An arginine on a helix of the target, an odorant binding protein from the bed bug Cimex lectularius, sits where distant parts of an 88-residue minibinder meet, pairing with acidic side chains from both its first helix and its tail. All structures and binding outcomes here come from computation, and none has been measured.

Target sequence: MKALLVFAVLVATSYAAEQEVLSLEYSKAVLGELRKCKAQFPSITEEDYRSLITDKKLPTTRDQECFAKCYATERGYYKGPGNLDLVKLKTNNAEKYKIPENLRTANEIDDVCVKKAKSVTDDCKTVTTFYVCRATTAREKGFKFAKYHPDATV

Starting binder sequence: HEGETLEELAQRAERLSRREQREMRALIRFYEMMLRMLRQQLQENLEEGDPAYAAENAELREMIQMALDAIQILQDALANDNNYSFFR

Predicted starting complex, target first:
Amino acid sequence: MKALLVFAVLVATSYAAEQEVLSLEYSKAVLGELRKCKAQFPSITEEDYRSLITDKKLPTTRDQECFAKCYATERGYYKGPGNLDLVKLKTNNAEKYKIPENLRTANEIDDVCVKKAKSVTDDCKTVTTFYVCRATTAREKGFKFAKYHPDATV
Amino acid sequence: HEGETLEELAQRAERLSRREQREMRALIRFYEMMLRMLRQQLQENLEEGDPAYAAENAELREMIQMALDAIQILQDALANDNNYSFFR
């Protein structure tokens, strides 16, 4: 019984693999940029906005896709249809991830997903394809994206 | 996954997310069953009141805590599952 429970706790910890936490300053900057973009899309409800930025849903409307493009533009890595700035994305990853394995994996995911987005001709779908690719690739690799600082207001 | 459309990619992301959530919920149910069994055994030992159970009861209390910790870890993981972490 005890050996089975020790193994079970180890299995449980694999689902709670250490998730890095964004700094308060970085979290506030990101959330401010998200609110700036939300203001440009009044059709996006507060409920949908919160679900999108807390990773509970994928973009499902044109406005939600273009909200994502607005954010990528504010972050400085959207450069046009099919064109995402991988250097800027990797610079951002170095601010998010301090554990070397996490930084390496985050950069690998962005390498794959920038390439996936290159064939996309639509501006808003360029960014949405990149983000959905990141989510799918991360899940396949067991990678946990950093979370907002708990003191940052969503 | 070459040639996968945005919609197909999104559906795969949702399937992977739902599968992982089902796995975590199934594990929680398993640990809840084990917790009930351990608490029942501890309660029976205490009702007998025999001091000879003291070492077994200490072990049962440790195992109960391990099951509670596993459940808490999984519940937190379900609450914070960032399947679509687009904006960070």

That arginine is the target's Arg139, and its binder partners are Glu20 and Asp81. The binder's two helices flank the target's largely nonpolar N-terminal helix, from Met1 to Tyr15, and the first also runs along the target helix bearing Val132 and Thr136. The binder's tail places Phe87 in a hydrophobic pocket and Arg88 against target Asp55.

The first step combines Ser17Ala in the first helix with Phe86Leu in the tail, and the binder is predicted to hold the target more firmly. Ser17 rests against target Arg139, which alanine only grazes. Leu86 keeps the phenylalanine's contacts with target Leu58, Pro59 and Tyr131 and its backbone hydrogen bond to Arg134, while binder Phe87 gains a backbone bond to target Tyr148. Alanine may steady the helix and leucine may let the tail settle, but their effects cannot be separated. Both are carried forward.

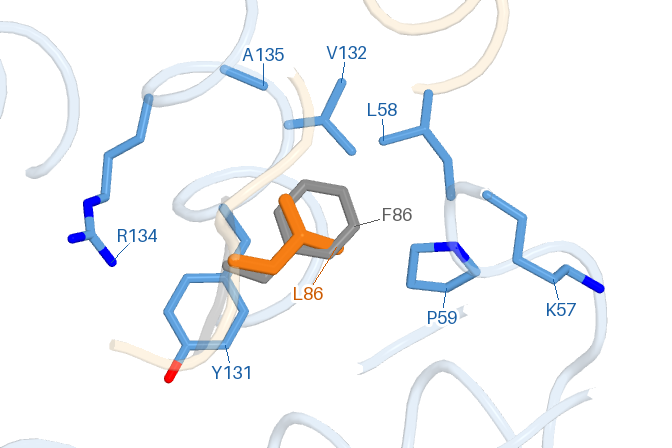
Phe86Leu near target Leu58, Pro59, Tyr131 and Arg134, with the old side chain gray, the new one orange and target residues blue. Only one of the repeated predictions is pictured each time, with dashes for its possible hydrogen bonds; the description keeps to bonds found in a majority of the models.

The Asp81Glu variant should bind about as well as the running best. In the tail, Asp81 forms salt bridges with target Arg139 and Lys144. The longer glutamate loses both and merely brushes target Lys56, which suggests that these bridges contribute little. Asp81 stays.

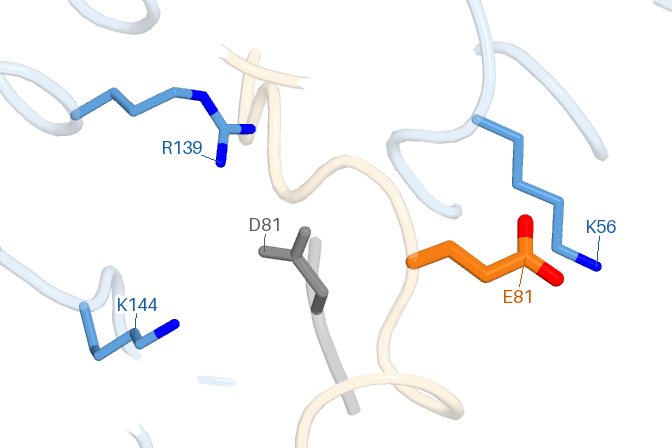
Asp81Glu with target Lys56, Arg139 and Lys144.

If Glu59Asp is made in the second helix, binding is likely to be comparable. Glu59 hardly reaches target Lys2, whereas aspartate forms a salt bridge with it. An exposed ion pair competes with water, which may explain the lack of benefit, and the mutation is not kept.

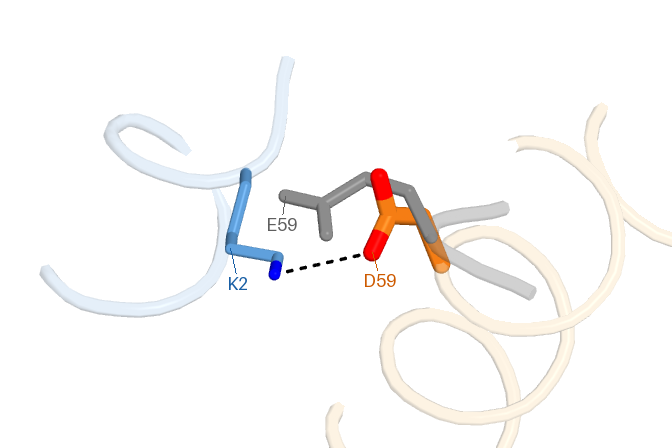
Glu59Asp beside target Lys2.

Predicted affinity after Glu20Asp is essentially unchanged. The shorter side chain gives up the contact with target Tyr15 but lies against Arg139 and preserves that salt bridge. Either acid appears to serve at this first-helix position, and Glu20 remains.

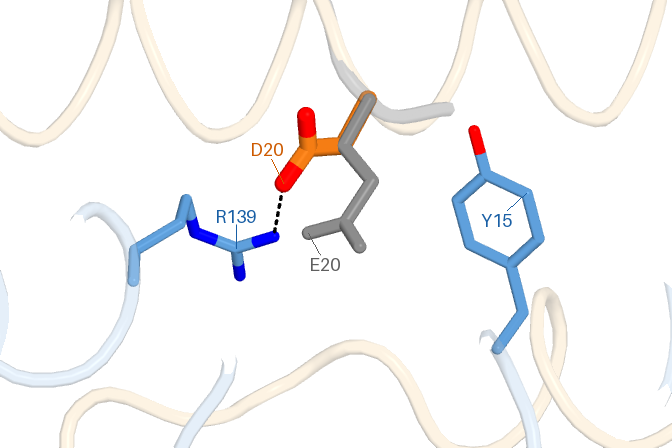
Glu20Asp with target Tyr15 and Arg139.

Together, Leu74Met and Asp81Asn leave modelled affinity about where it is. Methionine covers target Ala12 and Tyr15 from the second helix, as leucine does. The neutral Asn81 loses the bridges to target Arg139 and Lys144 and finds no lasting partner. Other polar contacts come and go, so compensation is possible, but the charge at position 81 again looks dispensable. Neither mutation is adopted.

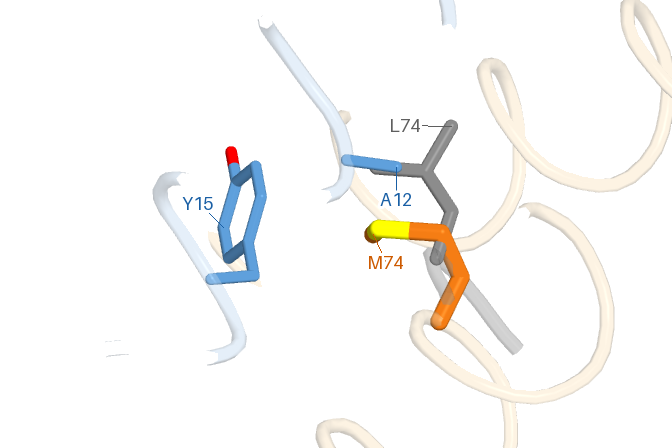
Leu74Met with target Ala12 and Tyr15.

With Leu6Arg and Tyr84Ala, the binder is expected to hold the target less firmly. Leu6, early in the first helix, lies against target Lys125, Thr128, Thr129 and Val132. Arginine adds a salt bridge to target Glu65 and a hydrogen bond to Thr128, but brings positive charge close to Lys125. In the tail, Tyr84 spans the target loop from Asp55 to Leu58 and reaches Ala135, whereas alanine meets only Phe145. Charge repulsion, lost aromatic surface or both could be responsible, and the pair is discarded.

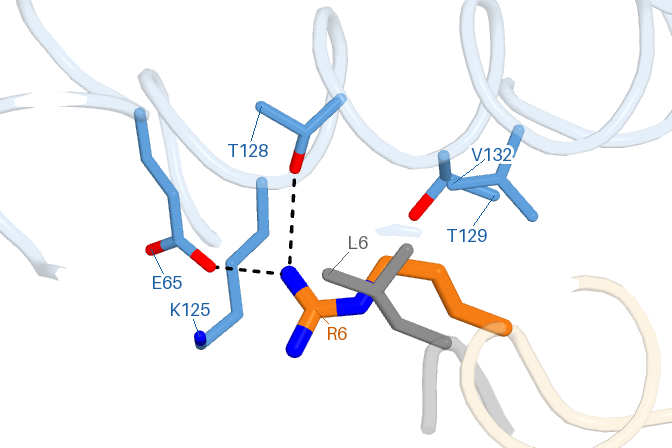
Leu6Arg among target Glu65, Lys125, Thr128, Thr129 and Val132.

The Ala67Val variant should match the running best in binding. Valine turns a glancing contact between the second helix and target Leu5 into a close one, but binder Ala77 loses touch with target Tyr15. A larger nonpolar group evidently fits without a net gain, so Ala67 stays.

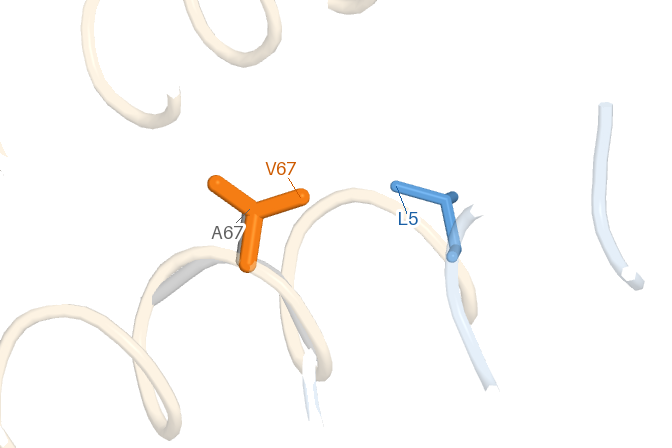
Ala67Val near target Leu5, with the old binder laid onto the new pose.

If Phe30Leu is made in the first helix, binding is likely to be better. Neither side chain has a persistent contact with the target, so direct interactions do not explain the result. Binder Leu27, one turn away, newly meets target Val11, perhaps through a small adjustment of the helix, although that contact also appears with Ala67Val and brings no gain there. Leu30 joins the running best.

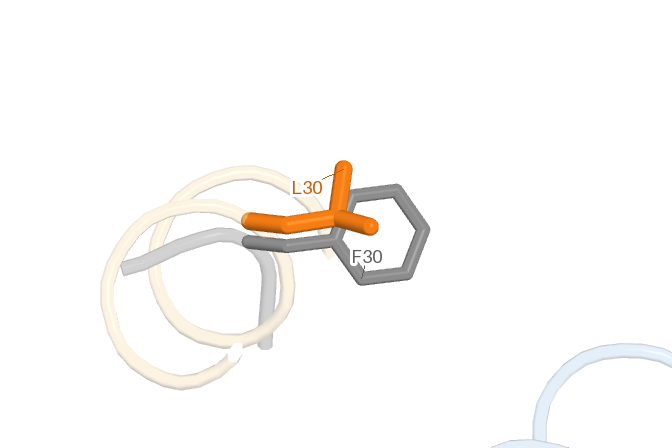
Phe30Leu, with no target residue close enough to be drawn.

Computed affinity after Ser85Asn stays about level. Ser85, in the tail, makes a backbone hydrogen bond to target Asp55 and touches Phe145. Asparagine leans on both residues without that bond, while binder Asn82 gains a backbone bond to target Arg139. The exchange seems even, and serine is retained.

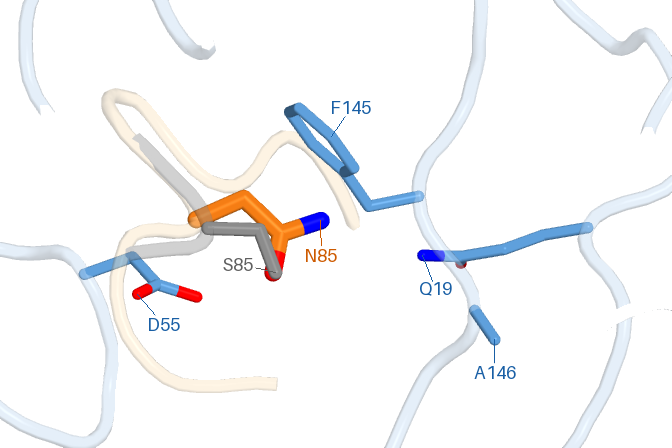
Ser85Asn with target Gln19, Asp55, Phe145 and Ala146.

Glu14Ala likewise makes little difference to predicted affinity. This first-helix glutamate only skims target Leu58, and alanine has no regular target partner, so there is apparently little to lose. The running best keeps Glu14.

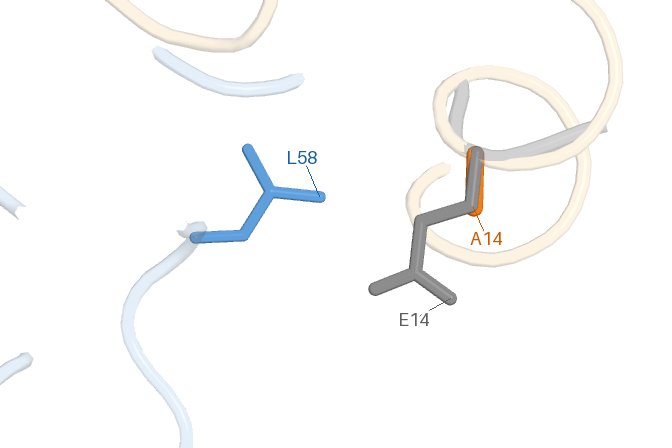
Glu14Ala near target Leu58.

With Ala67Glu, the modelled binder holds the target less firmly. Glutamate reaches target Leu5, as valine does, but binder Met34 loses its own contact with that leucine. Since valine is tolerated, the likely cost is a longer, charged side chain against a nonpolar surface that cannot replace its water. The mutation is dropped.

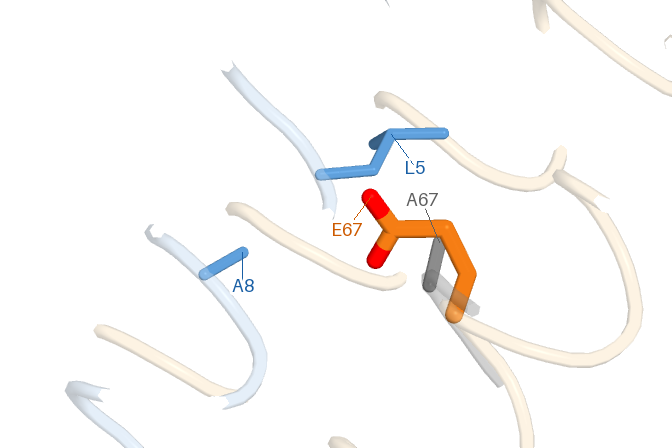
Ala67Glu with target Leu5 and Ala8.

The variant carrying Ala13Val and Tyr31Leu, both in the first helix, should bind more tightly than the running best. Ala13 makes only faint contact with target Leu58, Val132 and Thr136, whereas valine sits snugly against Ala135 and Thr136. Leu31 gives up the tyrosine's hydrogen bond to the backbone of target Ala8 but still rests on that residue. Binder Leu27 shifts from target Tyr15 to Ala8 and Ala12, and binder Met34 reaches target Met1, although binder Leu6 loses part of its footing. A closer nonpolar fit plausibly outweighs these losses, though neither mutation can be credited alone. Both are carried forward.

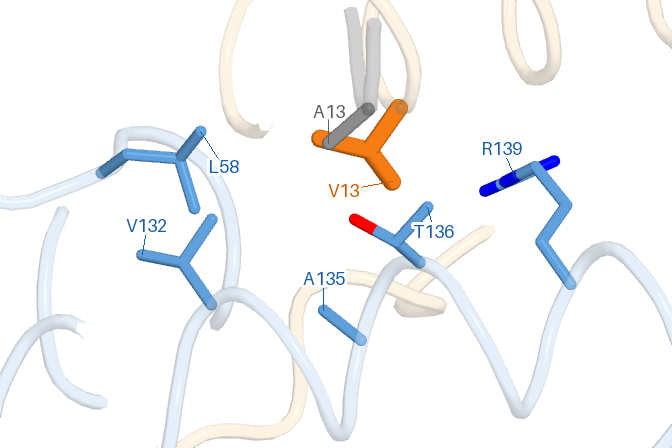
Ala13Val among target Leu58, Val132, Ala135, Thr136 and Arg139.

If Asn82Pro and Ser85Gly are made in the tail, binding is likely to be similar. Proline contacts target Lys56, where asparagine contacts Asp55. Glycine loses the side-chain contact with target Phe145 but keeps the backbone hydrogen bond to Asp55. With gains and losses elsewhere apparently balancing, neither mutation is kept.

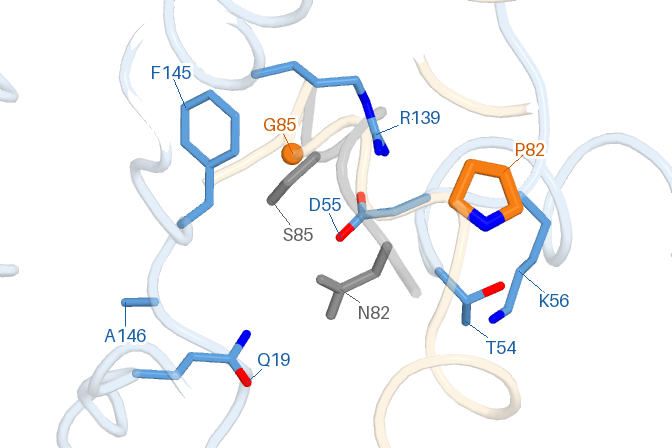
Asn82Pro and Ser85Gly near target Asp55, Lys56, Arg139 and Phe145.

Expected affinity after Glu20Gln with Ser85Asn is about the same. Glutamine replaces the salt bridge to target Arg139 with a hydrogen bond and leaves Tyr15. Asn85 here preserves both the backbone bond to target Asp55 and the contact with Phe145. A neutral polar partner thus seems sufficient for the arginine, and the running best stands.

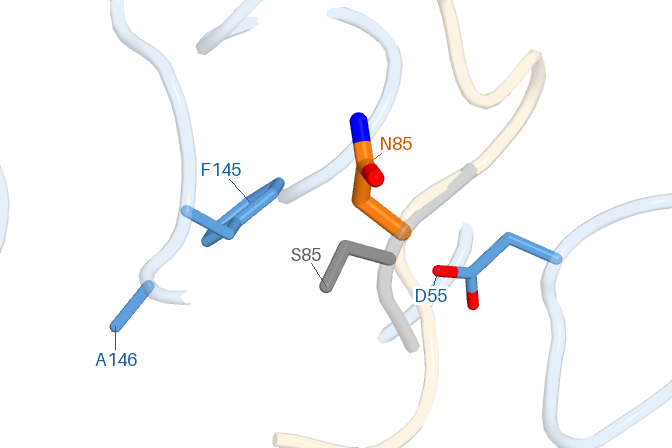
Ser85Asn with target Asp55, Phe145 and Ala146.

On its own, Ser85Gly keeps predicted affinity roughly unchanged. The contact with target Phe145 again disappears while the backbone bond to Asp55 persists, suggesting that this side chain matters little. Ser85 is retained.

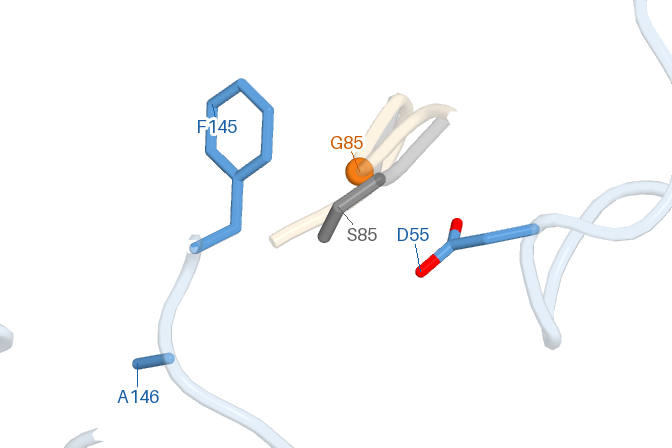
Ser85Gly with target Asp55, Phe145 and Ala146.

The best design overall carries Ala13Val, Ser17Ala, Phe30Leu, Tyr31Leu and Phe86Leu. It is predicted to bind far better than the starting binder, and its interface is modelled with confidence.

Final binder sequence: HEGETLEELAQRVERLARREQREMRALIRLLEMMLRMLRQQLQENLEEGDPAYAAENAELREMIQMALDAIQILQDALANDNNYSLFR

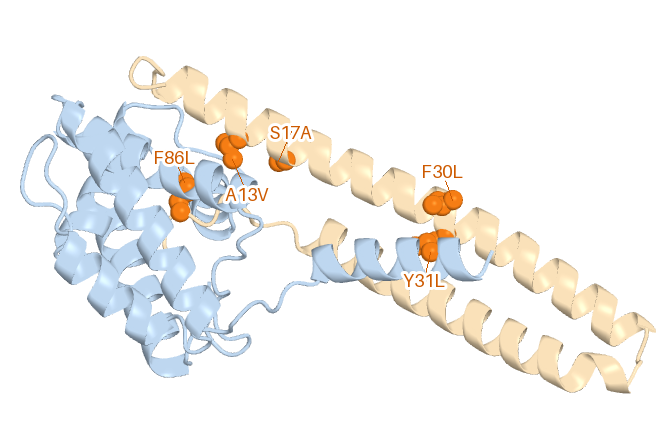
The whole final complex, with the target pale blue, the binder pale orange and side chains that differ from the start as orange spheres.

Against this target, the predictions favor close nonpolar packing along the helices. Binder Leu27, Leu31, Met34, Met63, Met66 and Leu74 line the target's N-terminal helix, while binder Leu6 and Val13 cover the stretch from target Thr128 to Thr136. Aliphatic side chains are favored at binder positions 13, 17, 31 and 86, though only as tested in pairs, and leucine is preferred to phenylalanine at 30, away from direct contact.

The modelled tail supplies the other anchor. Binder Tyr84 lies across the target's Asp55 to Leu58 loop, and binder Leu86 meets target Leu58, Pro59 and Tyr131. Binder Phe87 fills the pocket formed by target Leu34, Leu52, Ile53, Phe67, Ala68, Tyr71 and Tyr131, and binder Arg88 pairs with target Asp55. The case for an aromatic residue at 87 and a basic one at 88 rests on contacts alone, since neither is mutated.

Polar positions appear more forgiving: binder position 20 accepts an acid or an amide facing target Arg139, and positions 14, 59, 81 and 85 tolerate every substitution tried, with no predicted gain. The predictions argue against an acid at binder position 67, beside target Leu5, where alanine or valine fits. They also disfavor combining arginine at position 6, near target Lys125, with removal of the aromatic ring at position 84.